Designing a minibinder against a DUF1579 domain-containing protein

The target is a DUF1579 domain-containing protein from Propionibacteriales.

Target sequence: MPENNPATDQSPAEALQTLAPLIGHWTVSGPSSSGTVSYEWYDGGNFIVQRVDLGEEGRGIEYIGLDADSGTLRSHFFGTNGKILEYTYELAGSTLTIWFGGPESPAKFVGEFNADYTVNTGAWQWPGGGYESTMTRRDGDDQ

Starting binder sequence: LSEKEERKLYVEELFEEFMKLMTKLLYFFYTFFEEQKITAPVNFTRQETFNGMHEWMRENLEKLMKDYGFTEKERKKLRKKFEKEMKKLQ

Predicted structure:
Amino acid sequence: MPENNPATDQSPAEALQTLAPLIGHWTVSGPSSSGTVSYEWYDGGNFIVQRVDLGEEGRGIEYIGLDADSGTLRSHFFGTNGKILEYTYELAGSTLTIWFGGPESPAKFVGEFNADYTVNTGAWQWPGGGYESTMTRRDGDDQ
Amino acid sequence: LSEKEERKLYVEELFEEFMKLMTKLLYFFYTFFEEQKITAPVNFTRQETFNGMHEWMRENLEKLMKDYGFTEKERKKLRKKFEKEMKKLQ
Repeated sequence: MPENNPATDQSPAEALQTLAPLIGHWTVSGPSSSGTVSYEWYDGGNFIVQRVDLGEEGRGIEYIGLDADSGTLRSHFFGTNGKILEYTYELAGSTLTIWFGGPESPAKFVGEFNADYTVNTGAWQWPGGGYESTMTRRDGDDQ
Repeated sequence: LSEKEERKLYVEELFEEFMKLMTKLLYFFYTFFEEQKITAPVNFTRQETFNGMHEWMRENLEKLMKDYGFTEKERKKLRKKFEKEMKKLQ
């Protein structure tokens, strides 16, 4: 195979594959949050859909995709309370970083996956505050 | 307009755009902060969070003034104006 140019280097599907370890169903726990989230591929593989259920006021749906202008993985969360929030995602090896807004944001989550990607232990931090949060993969038949 | 008057307008316009962006960012952050308080019963003090954001914005003002080559006289004036504006947001 003489191919030597990674033509998919900046494609949405290629970029989103770095988040593949998130796919599945999770329990979110810690002093600041409790509930469940799930990540699933959207039809066509150009978005990941996160369904969030952290209680009545923390329920919603989030689409994660490639932002062509910045080359980053951006998301929009749509809460059942009518609020819209934006995030940026990066999974570099075992380190998951989620910025509120863009990568220059002072508010971010940083967490570390264990070796088999079944537990992510981390914290949200921002100027003047923060909290620890752990995401644990759920075993289940509906995957 | 004289060269001096054009410089003054340029500096003031950049500062006004900076404050507009910082204010939008602060309100955007408050939306995030309020969402965290609703879903995470963690007791955040409003004063501690504002103080942190205030310092972060101050650092961004210094970076702006450095990147655009503002004189020390201009920087001193804008620091005072910035602190006055931040007091209104407190």

All structures and binding changes here are computed predictions, not measurements.

1. The starting binder is the first template, and it receives F28L and F33V in helix 1. Binder F28 rests against target E86 and F100, while F33 only grazes target W126. Predicted affinity goes up, and this design becomes the template. L28 keeps the contact with target F100, V33 settles against target W126, and binder E34 gains a salt bridge to target K83. Smaller hydrophobic side chains may seat the helix better against these aromatic rings, though neither edit can be credited alone.

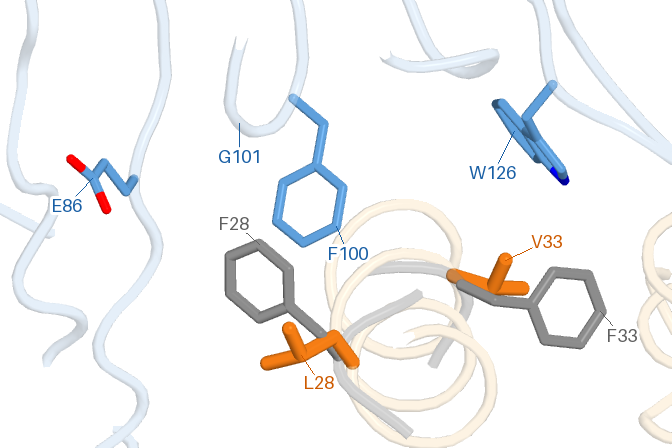
F28L and F33V near target E86, F100 and W126, with old side chains gray, new ones orange and target residues blue. These views use one predicted model apiece and draw its polar contacts as dashes; the description keeps to bonds found in a majority of the models.

2. This design pairs F32I with E34Y. Binder F32 lies against a hydrophobic patch of target F100, A107, W124 and W126, and E34 pairs with target K83. The variant is predicted to be a far worse binder than the template, which stays. No reliable bound arrangement emerges, so the cause could be the lost ring, the lost charge or both.

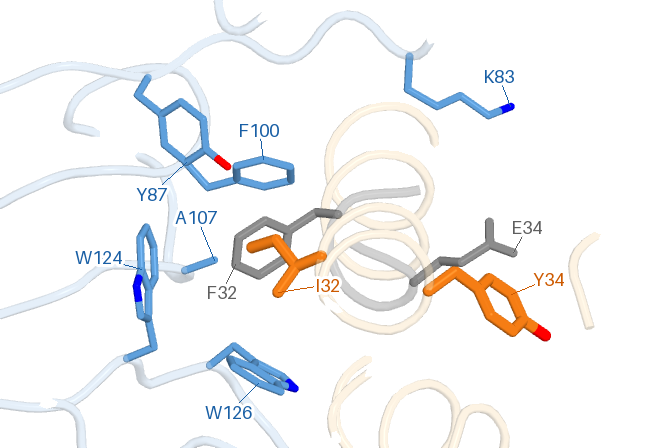
F32I and E34Y with target K83, F100, A107, W124 and W126.

3. Here F32I comes with F29M, replacing a second helix 1 ring, which touches target A107, W126 and P127. The pair is likely a large setback and is not kept. The binder again cannot be placed with confidence. Suspicion falls on the shared edit, F32I, although F29M may contribute.

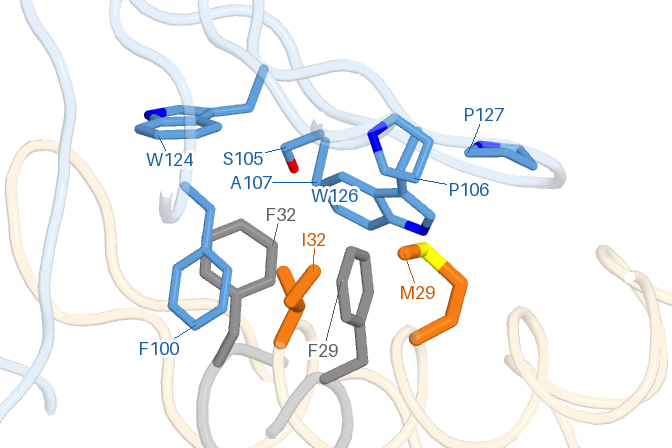
F32I and F29M with target F100, A107, W124, W126 and P127.

4. F32I is now combined with I38L, farther along helix 1, where the isoleucine meets target E57 and G58. The thing to know about this pair is that it greatly weakens the modelled interaction, so the template stands. The complex is too uncertain to show new contacts. The recurring result suggests that a branched isoleucine cannot replace the flat ring of F32 among the target's aromatics.

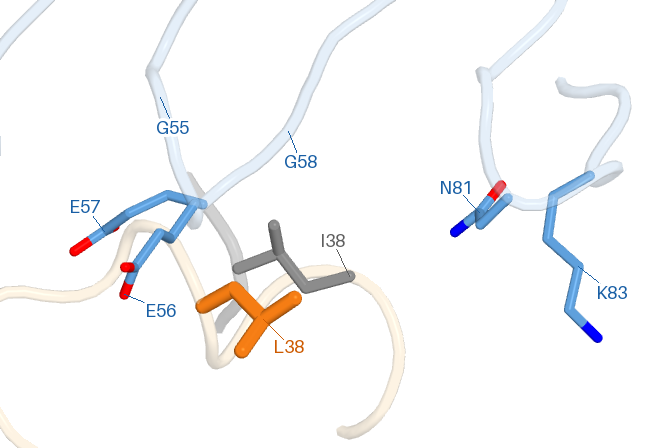
I38L beside target E57, G58 and K83.

5. The edits are I38G and F44S. Binder I38 touches target E57 and G58, and F44, in the loop after helix 1, lies on target W126, G129 and G130. On this prediction, binding would be about the same, and the template is retained. G38 makes only glancing contact, S44 hydrogen bonds to the backbone of target G128, and binder W56 loses its contact with target P127. Either the old side chains contribute little, or the new bond offsets the lost packing.

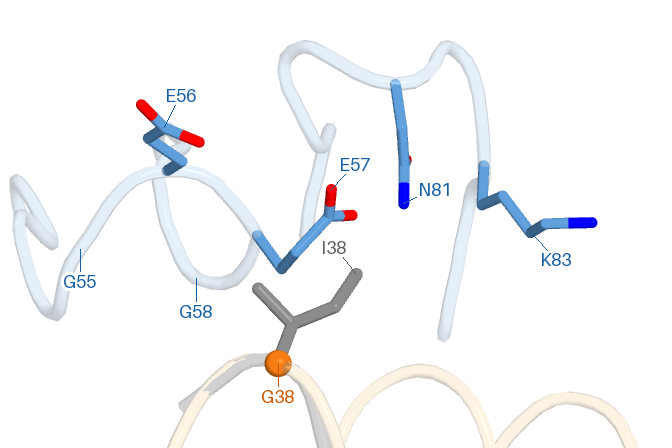
I38G beside target E57, G58 and K83.

6. F32M alone puts a flexible, sulfur-containing chain where the ring meets target F100, A107, W124 and W126. Predicted affinity drops steeply, and the edit is set aside. There is no dependable bound structure to inspect, but this single edit isolates the importance of F32. Since methionine and isoleucine are both hydrophobic, the patch probably needs the size and shape of the ring as well.

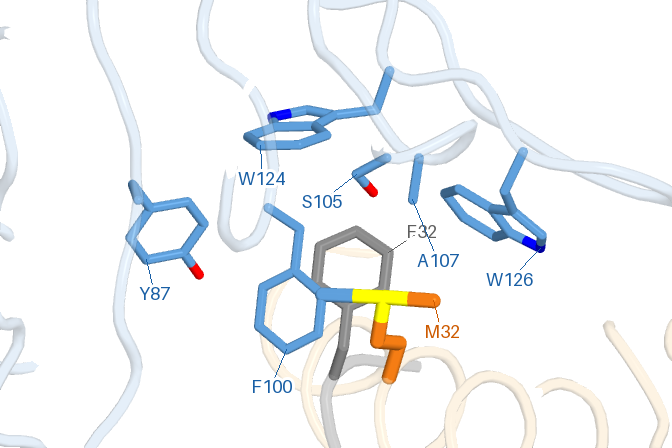
F32M among target F100, A107, W124 and W126.

7. F29V shrinks the helix 1 side chain that contacts target A107, W126 and P127. The variant is predicted to be a far better binder than the template and replaces it. V29 sits against target P106 and W126, binder L25 now reaches target E104 and P106, and binder T31 reaches target F100. Binder E34 loses its salt bridge to target K83, E35 its hydrogen bond to target N81, and Q36 its contact with target W126. A compact valine plausibly lets the helix settle into packing that outweighs these losses.

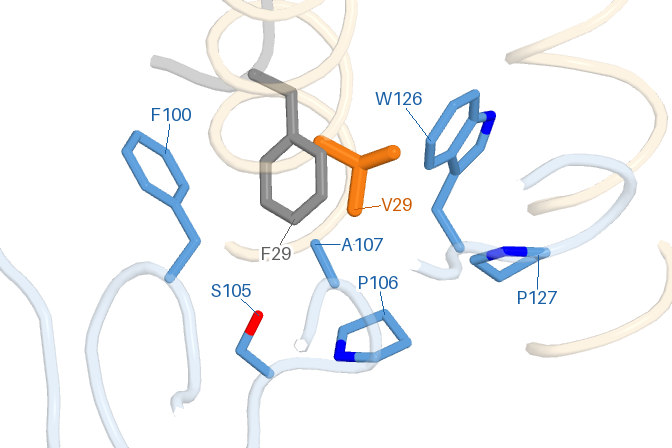
F29V with target P106, A107, W126 and P127.

8. I38R introduces a charge where the binder meets target E57, and P41G removes a loop proline resting on target S32. The pair is likely an improvement and is carried into the template. R38 still touches target E57 but lies near the like charge of target K83. G41 only brushes target S32, while binder A40 gains a backbone hydrogen bond to that serine. A more flexible loop may permit this bond, but the effects of the two edits are not separated.

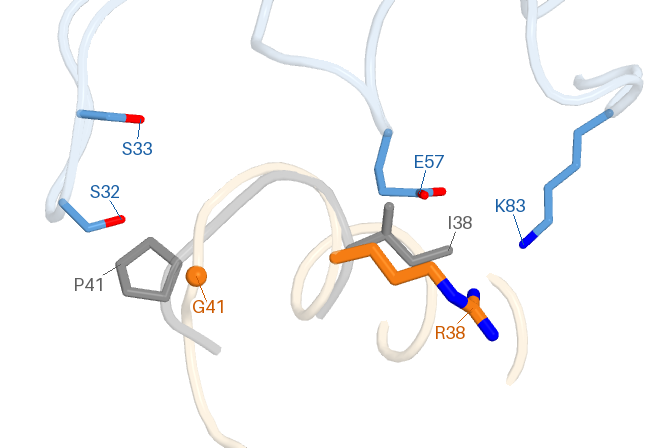
I38R and P41G with target S32, E57 and K83.

9. R38K exchanges one positive side chain for another, at a position against target E57 and close to target K83. The point to note is that it leaves the predicted interaction essentially alone, so the template keeps R38. Lysine has the same neighbors and the same charge, which probably explains the tie.

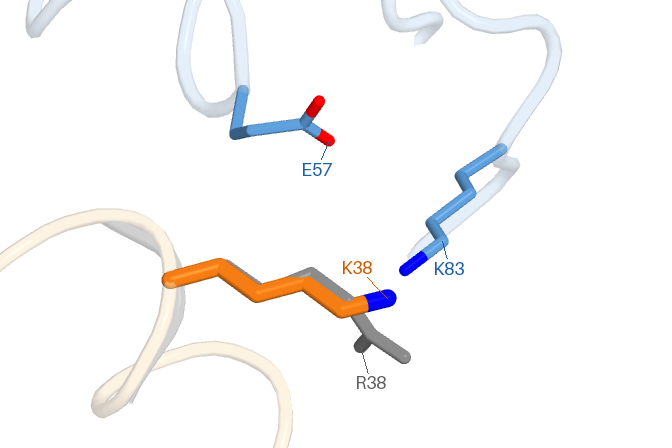
R38K near target E57 and K83.

10. R38K is joined by F44K, replacing the loop ring that covers target W126, G129 and G130. By this calculation, binding would hardly differ, and neither edit is kept. K44 hydrogen bonds to the backbone of target G128. Binder V42 picks up target W126 and binder L28 picks up target S105, while binder T39 leaves target G58. The new contacts may make up for the missing ring.

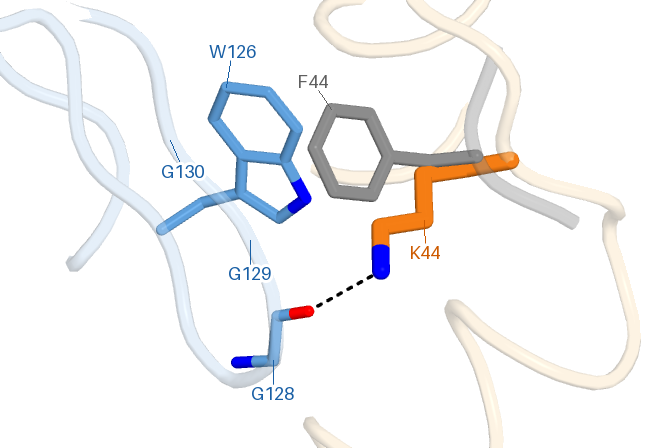
F44K with target W126, G128, G129 and G130.

11. This design combines R38K with T31I, at a helix 1 threonine that leans on target F100. Predicted affinity is about level, and the template is unchanged. I31 touches the same ring, K38 keeps the arginine's neighbors, and binder L28 gains contact with target S105. Extra hydrophobicity at position 31 appears to add little.

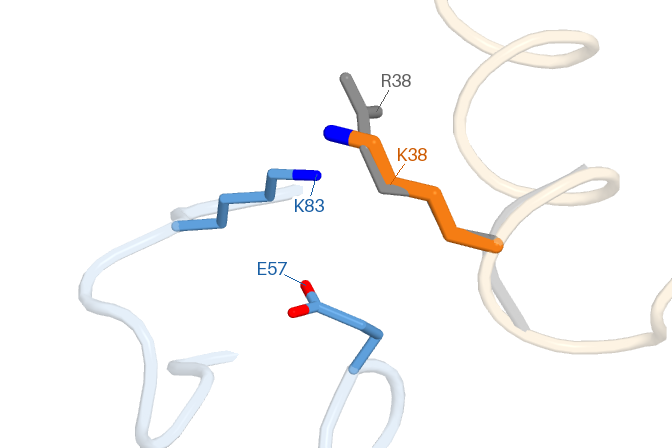
R38K alongside target E57 and K83.

12. M53W enlarges a helix 2 residue that lies across target P106 and P127. The variant is expected to bind far worse than the template, so M53 stays. W53 retains target P106 but not P127. Packing also disappears between binder E35 and target K83, and between binder F44 and target G130. The rigid indole probably cannot fit both prolines as methionine does, and may shift the binder.

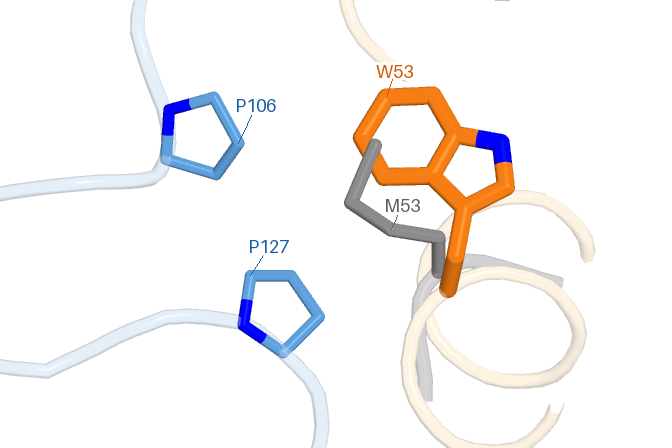
M53W with target P106 and P127.

13. F44V shortens the loop side chain lying on target W126, G129 and G130. For binding it is likely a wash, and the template keeps F44. V44 only skims target W126, but binder V42 now rests against that tryptophan, perhaps compensating. The ring at position 44 seems dispensable.

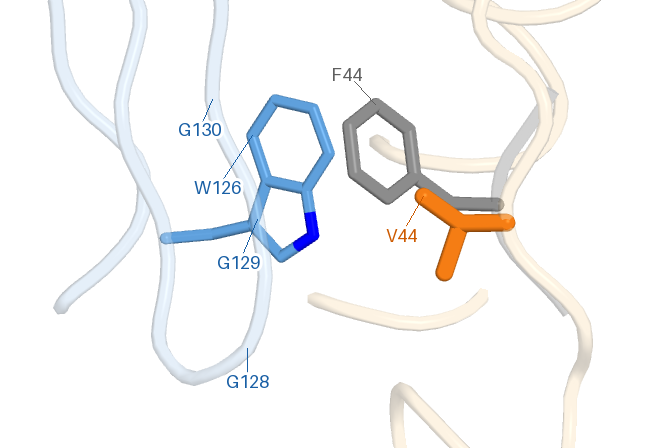
F44V near target W126, G129 and G130.

14. V33N and F44R place polar side chains at two binder positions touching target W126, with F44 also meeting target G129 and G130. What matters here is that the pair weakens the predicted interaction, and it is dropped. N33 stays against target W126 and hydrogen bonds to it, and R44 bonds to the backbone of target G128, but binder E35 loses its packing and salt bridge with target K83. Because position 44 tolerates other replacements, V33N is the likelier cause, though it is not tested alone. New hydrogen bonds need not repay the cost of taking polar groups out of water.

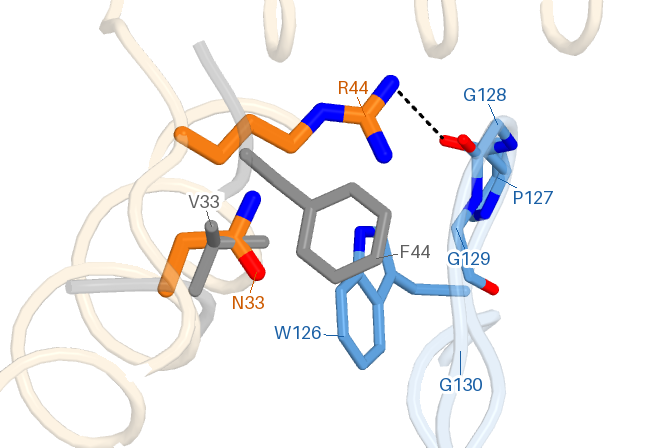
F44R and V33N with target W126, G128, G129 and G130.

15. L28A trims a side chain that touches target F100, and G52L adds one in helix 2, where glycine scarcely reaches target P127 and G128. On this prediction, the pair would make binding weaker, and the template holds. A28 still meets target F100, and L52 makes fuller contact with target P127 and G128. Despite some added contacts elsewhere, binder V29 loses target W126 and binder E35 loses its salt bridge to target K83. Either edit might tilt the binder away from its earlier fit.

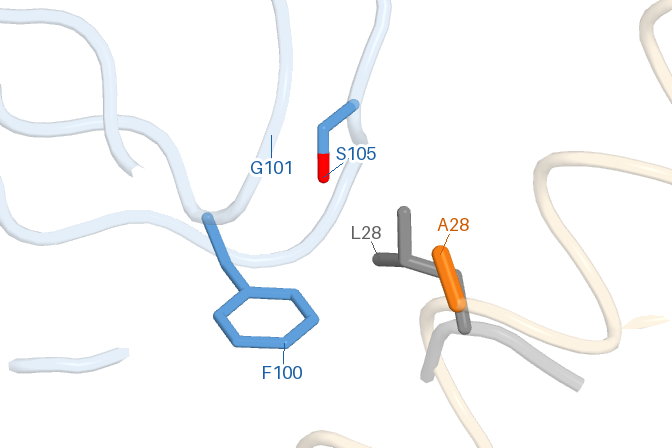
L28A with target F100, G101 and S105.

16. E48Q removes the charge from a helix 2 residue that just grazes target G128. Computed affinity is essentially flat, and the edit is not adopted. Q48 makes the same marginal contact, suggesting that this charge matters little at the rim.

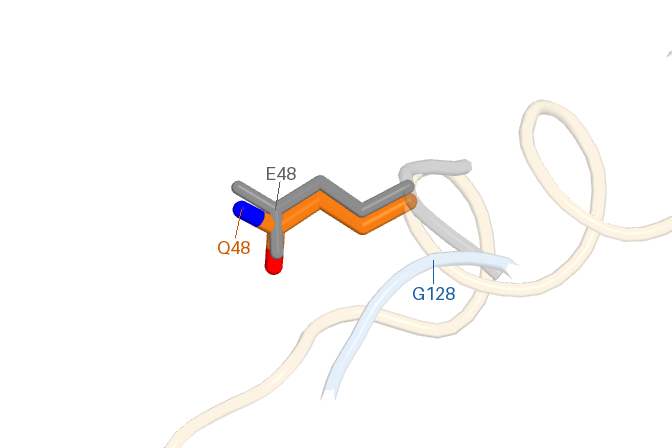
E48Q beside target G128.

The best overall is design 8, which carries F28L, F29V, F33V, I38R and P41G. It is predicted to bind far better than the starting binder, and its interface is modelled with confidence.

Final binder sequence: LSEKEERKLYVEELFEEFMKLMTKLLYLVYTFVEEQKRTAGVNFTRQETFNGMHEWMRENLEKLMKDYGFTEKERKKLRKKFEKEMKKLQ

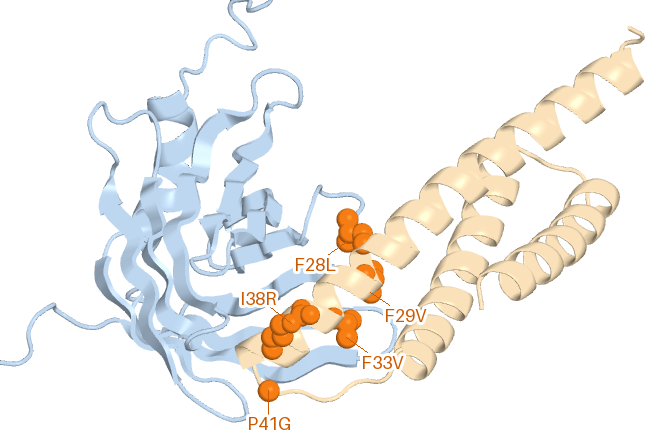
The whole final complex, with the target pale blue, the binder pale orange and side chains that differ from the start as orange spheres.

For this target, the predictions favor phenylalanine at binder position 32, set against target F100, A107, W124 and W126. Around it they favor smaller hydrophobic residues: valine at 29 most clearly, and leucine at 28 with valine at 33 as a pair. On helix 2, flexible M53 lies with W56 over target P106 and P127. The favored design also links binder E35 to target K83, binder Q36 to target Y131, and the backbone of binder A40 to target S32, although none of these polar contacts is edited directly.

Arginine at binder position 38 is favored together with glycine at 41, and lysine serves about as well as the arginine. Positions 31, 44 and 48 allow some variation. The predictions argue against replacing F32 with a non-aromatic side chain, crowding position 29 with phenylalanine or 53 with tryptophan, and combining V33N with F44R or L28A with G52L.